Mutating a helical minibinder against a Gins51 C-terminal domain-containing protein

The target is a Gins51 C-terminal domain-containing protein from a Candidatus Verstraetearchaeota archaeon, and its sequence, possibly one domain of the whole, is: MTLLNELLNALKAEISSKELQKLPDSLVERIKKTVEELLNTSREAKGLSSELTKAEVERIRTLARELFNVRRDKILRHVAEGIVLDKSLLTEFEAKFYDSLLKIDEERLNDLNALLLVEKVIEDQKRILVRFLKDIPSFVGIDLRTYGPFRAEDVALIPAPNAEALIKHGVAVELKR

The starting design is a minibinder of 78 residues: DDELYREFYRLADFIFRRIEIASNRDADRLERDIALVEIQEAAVELVRLIERFGPDSPEGRRFEQKIRAYLRRLRRFP

Co-folded model of the target and the binder:
């Protein structure tokens, strides 16, 4: 099967489905190699053969652009709808594109939630086990929870930024497990 | 000989019919892409036939002119 027919078949499959389709193995690498070979042949050929070889290169480029534009639209839709995409269906350059889109959209969502005053969940905040050296009134941690009041010798599990401040000010010491 | 003439004109007619599809602005984009790929493949075969007739022969020159006319029309529809 020629590369042109592989591209046509891939394009037909991509247009016919809402789902991202599996591409033929190594398609991008084979496009690059074939275009390089045809460009070399075009420089060596004369007359009509050279013109036909150049036309084949442009046909490959056009079909490839159309194919990857259809696929791009599907990738964008998955990000917009929050549907997880199977990355094994992506070429390397499409996977980089998809990862960048996910990151940008996450930043957009964070900005929107901040505008709407939605409290951010701090699930990955590390906590430090501390022993208090002094009596301490209640305080609000960076996780927006109330801690204390504590008495000297009390032990508590405190968010790392808060615990570090307490330790720096000589109010608590870290207990290592 | 007569077999080569028949094959040339069959391929030329095949190309001509596909050019009509490719130049039809109301046709679906995929349908036009299919026609353009088929034209490309048939044009390669026609060049091989011209080489068999001899490109400097009256037949070869006439056939080359037909292919060049097709290629000029196709440049409008990449």
């Amino acid at each position: 099967m020629t590369l042109l027919n592989e591209l046509l078949n891939a394009l037909k499959a991509e247009i016919s489905s809402k789902e991202l389709q599996k591409l033929p193995d190594s398609l991008v690498e084979r496009i690059k190699k074939t275009v390089e070979e045809l460009l070399n042949t075009s420089r060596e050929a004369k007359g009509l053969s050279s013109e036909l070889t150049k036309a084949e290169v442009e046909r490959i480029r056009t079909l490839a652009r159309e194919l990857f534009n259809v696929r791009r639209d599907k990738i964008l839709r998955h990000v917009a709808e929050g549907i997880v995409l199977d990355k094994s269906l992506l070429t390397e350059f499409e996977a980089k594109f998809y990862d960048s889109l996910l990151k940008i959209d996450e930043e957009r969502l964070n900005d929107l939630n901040a505008l709407l005053l939605v409290e951010k969940v701090i699930e990955d905040q590390k906590r430090i086990l501390v022993r208090f050296l002094k009596d301490i009134p209640s305080f609000v941690g960076i996780d927006l929870r109330t801690y204390g009041p504590f008495r000297a010798e009390d032990v508590a599990l405190i968010p790392a930024p808060n615990a570090e401040a307490l330790i720096k000010h000589g109010v608590a010491v870290e207990l290592k497990r | 000989d007569d077999e080569l003439y028949r094959e040339f004109y069959r391929l030329a007619d095949f190309i001509f019919r596909r050019i009509e599809i490719a130049s039809n602005r109301d046709a679906d984009r995929l349908e036009r892409d299919i026609a353009l790929v088929e034209i490309q493949e048939a044009a390669v075969e026609l060049v091989r036939l011209i080489e068999r007739f001899g490109p400097d022969s009256p037949e070869g020159r006439r056939f080359e002119q037909k292919i060049r006319a097709y290629l000029r029309r196709l440049r409008r529809f990449p």

The site is largely helical. Binder helix 2 lies along target Leu4, Leu8, Leu11, Ile15 and Leu63, with the charged target residues Arg59 and Glu66 close by. Further along, binder helices 2 and 3 both meet target Leu48 and Leu52, beside target Glu51.

All structures and effects on binding here are computed, not measured. Each mutant is made from the best design so far, called the working design, and is compared with it.

1. What does R29F do, putting an aromatic ring in place of an arginine in binder helix 2? The mutant ranks lower than the starting design. Binder Arg29 rests against target Glu66 and forms a salt bridge with it, although it also lies near the like charge of target Arg59. Phe29 only grazes Glu66 and has no charge to offer it. The salt bridge is probably worth more than any relief from repulsion, and Arg29 stays.

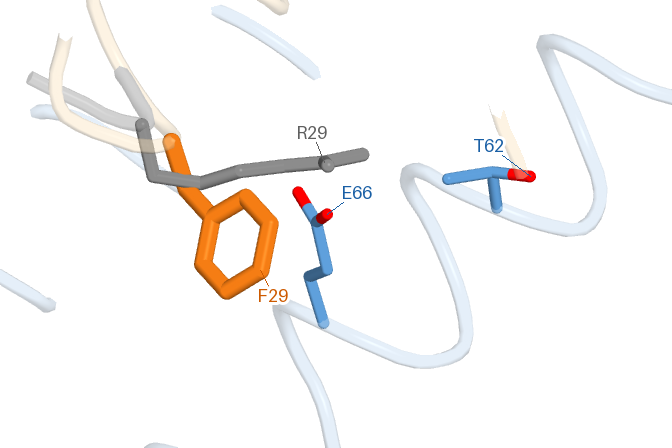
R29F is shown with target Thr62 and Glu66, with the old side chain in gray, the new one in orange and target residues in blue. Each close-up shows one of several predicted models, with close polar atoms joined by dashes; the discussion ignores those that don't recur across predictions.

2. How does a charge reversal one turn along the same helix, D33R, fare? It comes out far behind in the prediction. Binder Asp33 touches target Leu63 and sits near the negative charge of target Glu66. Arg33 keeps the leucine contact and gains a salt bridge to Glu66, which looks attractive in isolation. However, binder Arg29 no longer packs against Glu66, and binder Leu30 loses target Leu11. The long new side chain may disturb its neighbors more than its own salt bridge can repay.

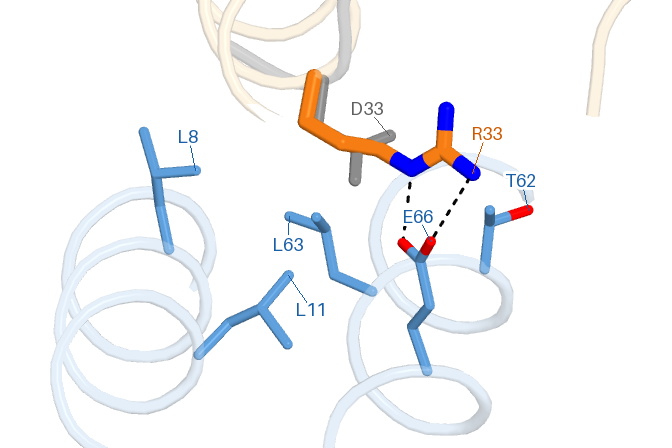
D33R is shown with target Leu8, Leu11, Thr62, Leu63 and Glu66.

3. What if the same position takes a neutral amide, with D33Q? This mutant is inferior by the score. Gln33 lies against target Leu63 and Glu66 and hydrogen bonds to target Arg59 and Glu66. Elsewhere, binder Arg29 is no longer close to Arg59, binder Gln40 loses target Leu4, and binder Ala43 loses target Leu52. The new hydrogen bonds may come at the price of a poorer fit along the helix, and the working design keeps Asp33.

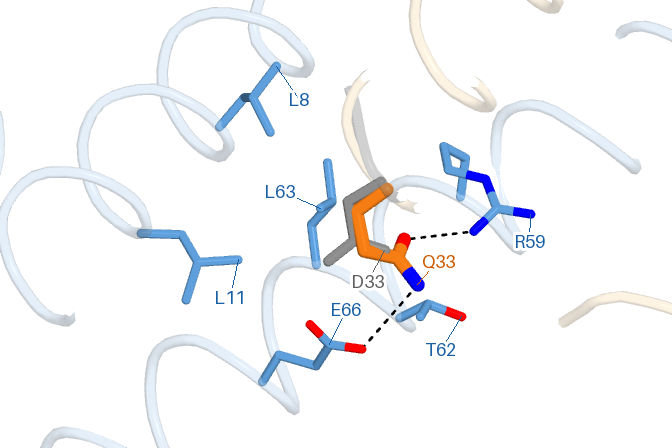
D33Q is shown among target Leu8, Leu11, Arg59, Thr62, Leu63 and Glu66.

4. In binder helix 3, what follows from I67Q? The mutation is predicted to destabilize the complex greatly. Binder Ile67 sits against target Leu48, and Gln67 does too, while binder Ala43 loses its contact with target Leu52. Touching the same residue does not mean offering it the same chemistry. A polar amide is costly to strip of water, and a leucine side chain gives it no hydrogen bond in return, which probably explains the preference for isoleucine.

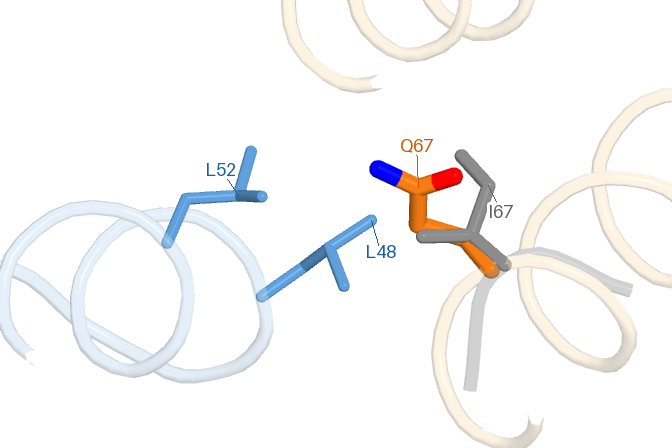
I67Q is shown beside target Leu48 and Leu52.

5. Back in binder helix 2, what is the effect of Q40F? The mutant comes out ahead in the prediction. Binder Gln40 contacts target Leu4 and Glu56 and hydrogen bonds to the backbone of target Leu52. Phe40 gives up that bond but nestles against target Leu4, Leu52, Ala55 and Glu56. Binder Leu71 now reaches target Glu51, and binder Arg75 meets target Lys54 despite their like charges, while binder Val37 and Ala43 lose target Arg59 and Leu52, respectively. The ring seems to suit this largely nonpolar patch better than the amide does. Q40F is carried into the working design.

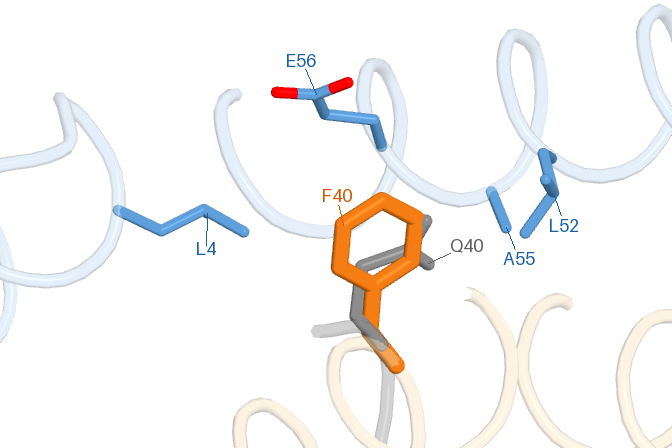
Q40F is shown with target Leu4, Leu52, Ala55 and Glu56.

6. With Phe40 in place, how does D33T compare? It ranks lower. Binder Thr33 hydrogen bonds to target Glu66 but lacks the aspartate's contact with target Leu63. Among other shifts, binder Val37 trades target Leu8 for Leu63, and binder Arg29 stops packing against Glu66. Arginine, glutamine and threonine at position 33 each remove an apparent repulsion, yet each alters the contacts of Arg29 and falls behind. One possible reading is that the negative charge of Asp33 helps position that arginine, a turn away.

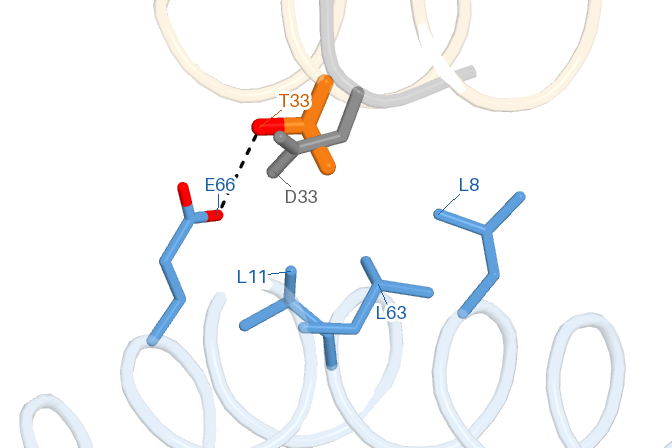
D33T is shown with target Leu8, Leu11, Leu63 and Glu66.

7. What happens when binder position 29 takes a tryptophan, in R29W? The mutant is far inferior by the score. Trp29 spreads over target Leu11, Ile15, Glu66 and Val70, a broader footprint than that of the arginine, but the salt bridge to Glu66 is gone. Covering a carboxylate without supplying a countercharge is probably costly, and the added hydrophobic contact does not appear to compensate.

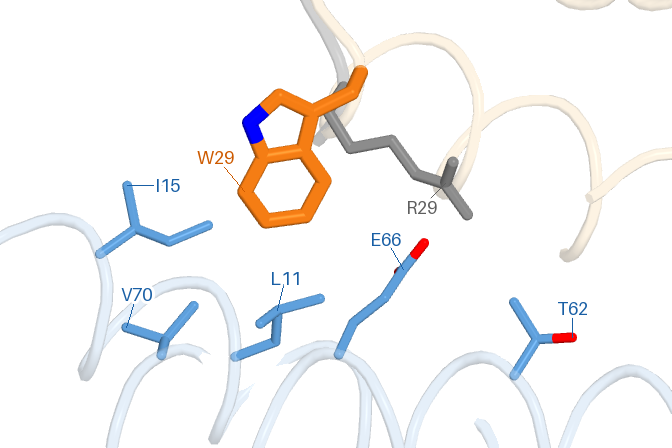
R29W is shown with target Leu11, Ile15, Thr62, Glu66 and Val70.

8. And what about a small polar residue there, with R29N? This mutation is predicted to destabilize the complex. Binder Asn29 makes no lasting contact with the target, and binder Arg75 also slips away from target Lys54 and Ala55. Phenylalanine, tryptophan and asparagine differ widely, but all forfeit the salt bridge to target Glu66. That suggests the position needs both reach and positive charge, which the retained Arg29 provides.

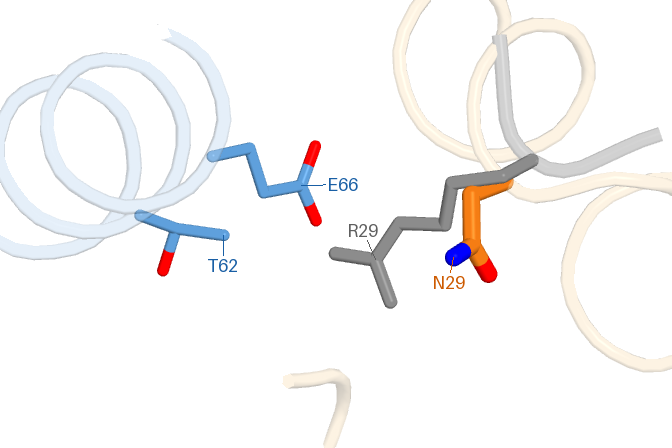
R29N is shown with target Thr62 and Glu66.

9. What does D2G do, at the start of binder helix 1? The mutant ranks about level with the working design. Neither Asp2 nor Gly2 holds any contact with the target, so an unchanged result is reasonable. Binder Arg68 picks up a contact with target Gly47, to no evident benefit. The mutation is not carried forward.

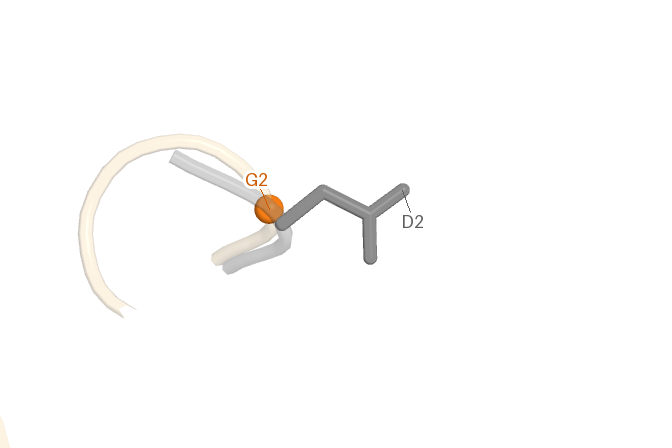
D2G is shown with no target residue near enough to be drawn.

10. How does L71I fare, exchanging a leucine in binder helix 3 for its isomer? It is predicted to stabilize the complex. Binder Ile71 touches target Glu51 and Leu52, just as Leu71 does, so the visible gains lie elsewhere. Binder Arg68 settles against target Leu48, and binder Arg75 gains packing and a salt bridge with target Glu58. Moving the side chain's branch closer to the backbone may let the helix seat more favorably. L71I joins Q40F in the working design.

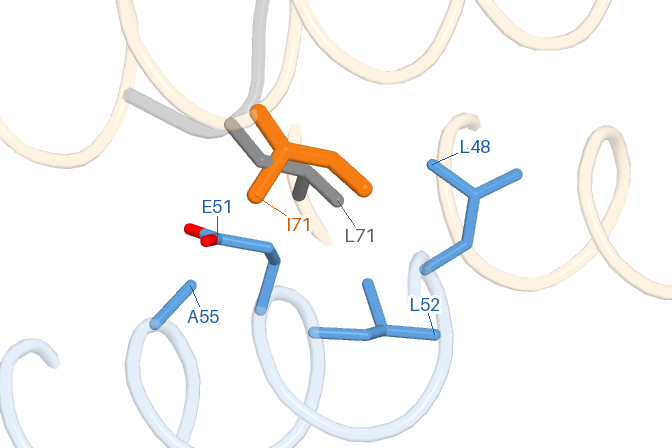
L71I is shown with target Leu48, Glu51, Leu52 and Ala55.

11. One turn away, what is the result of R68V? The mutant ranks far lower. Binder Arg68 and Val68 both lean on target Leu48, and no other contact changes, so the contacts do not explain the drop. Valine is shorter, uncharged and less suited to a helix than arginine, and any of these differences might contribute. Arg68 stays.

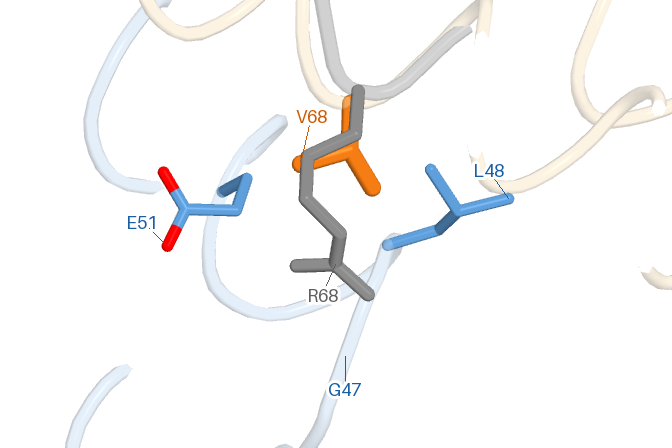
R68V is shown with target Gly47, Leu48 and Glu51.

12. What if binder position 40 carries a negative charge, with F40D? It comes out far behind in the prediction. Asp40 forms a salt bridge with target Arg59 but abandons the ring's contacts with target Leu4, Leu52, Ala55 and Glu56. The losses spread, as binder Val44 leaves Leu52 and binder Glu64 and Arg68 leave target Leu48. A new ion pair seems a poor exchange for this much packing.

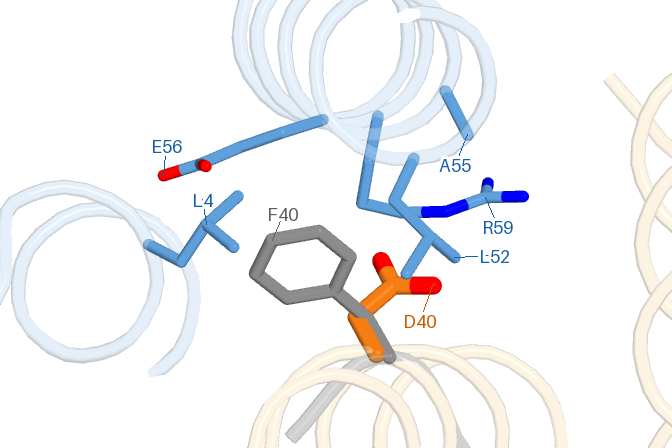
F40D is shown with target Leu4, Leu52, Ala55, Glu56 and Arg59.

13. How does the design respond to A43N, in binder helix 2? The prediction is essentially unchanged. Binder Ala43 only brushes target Leu52, and the larger, polar Asn43 does the same. The position appears to lie at the margin of the interface, where this exchange matters little. The working design keeps its alanine.

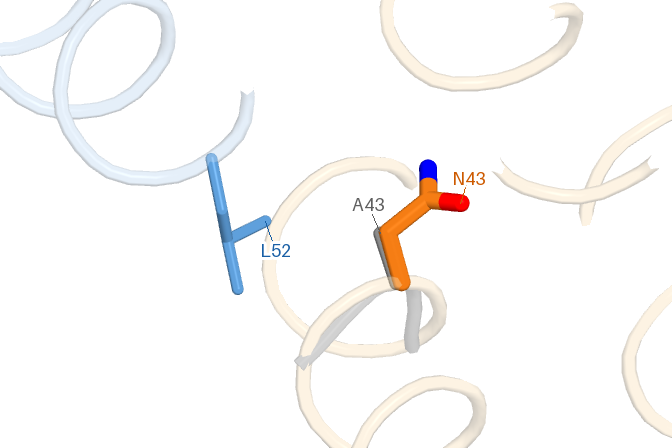
A43N is shown beside target Leu52.

14. What does a positive charge do at binder position 40, with F40K? The mutant is far inferior by the score. The calculation finds no reliable placement for it on the target, so no contacts can be assigned to Lys40. With glutamine, aspartate and lysine all ranking below phenylalanine, the likely lesson is that the patch around target Leu4, Leu52 and Ala55 prefers nonpolar bulk.

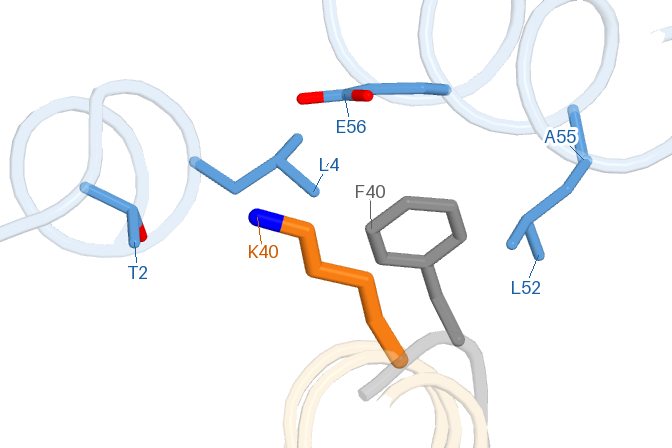
F40K is laid onto the earlier design's pose, with target Thr2, Leu4, Leu52, Ala55 and Glu56.

15. What comes of P78D, in the loop at the binder's C-terminus? The mutation is predicted to destabilize the complex severely. The backbone of binder Pro78 hydrogen bonds to target Arg59. Asp78 loses that bond and brings its negative charge near target Glu58, while binder Arg72 loses a salt bridge with target Glu51. Repulsion and the loss of proline's rigidity may both unsettle the tail, although this mutant cannot separate the two. Pro78 stays.

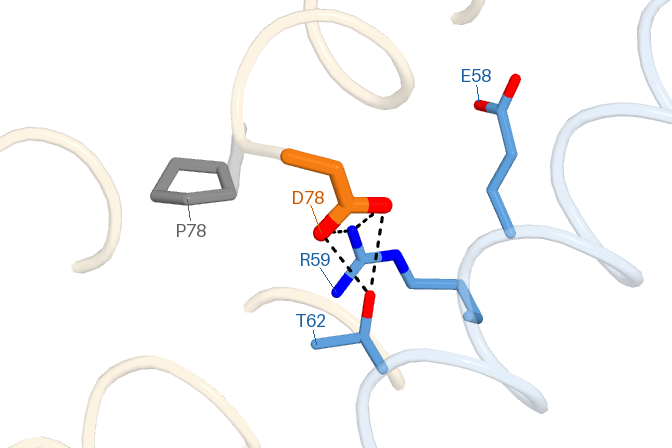
P78D is shown with target Glu58, Arg59 and Thr62.

The best design overall is Q40F/L71I, which ranks far higher than the start and has a confidently predicted interface: DDELYREFYRLADFIFRRIEIASNRDADRLERDIALVEIFEAAVELVRLIERFGPDSPEGRRFEQKIRAYIRRLRRFP

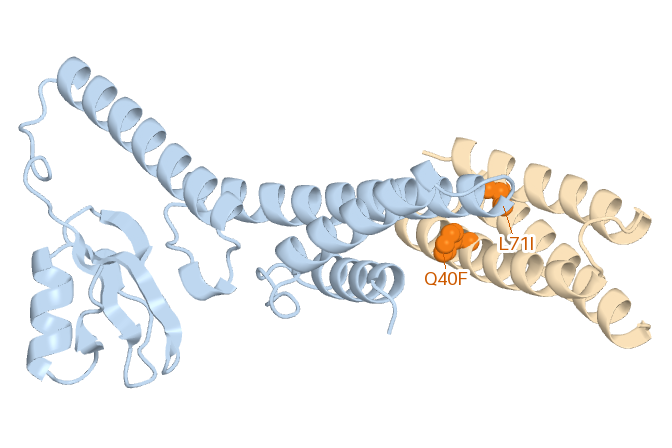
The whole final complex is shown with the target in pale blue, the binder in pale orange and the side chains changed by Q40F/L71I as orange spheres.

The predictions favor a binder that covers the target's leucines with nonpolar side chains. In binder helix 2, that means a large hydrophobic ring at position 40, against target Leu4, Leu52 and Ala55. In binder helix 3, it means isoleucine at position 67 for target Leu48 and at position 71 for target Glu51 and Leu52. Binder Leu30, Ile34, Val37, Val44 and Val47 extend this surface in the model, though no mutant tests them.

Around that core, the predictions favor keeping binder Arg29 paired with target Glu66, binder Asp33 beside it despite the apparent charge conflict, binder Arg68 against target Leu48, and binder Pro78 with its backbone bonded to target Arg59. Binder Arg72 and Arg75 add modelled salt bridges in the region of target Glu51 and Glu58, while binder positions 2 and 43 tolerate the changes tried. The predictions argue against polar or charged residues at binder position 40, an amide at 67, valine at 68 and an acid at 78, and against replacing Arg29 or Asp33 merely because another side chain makes more contacts.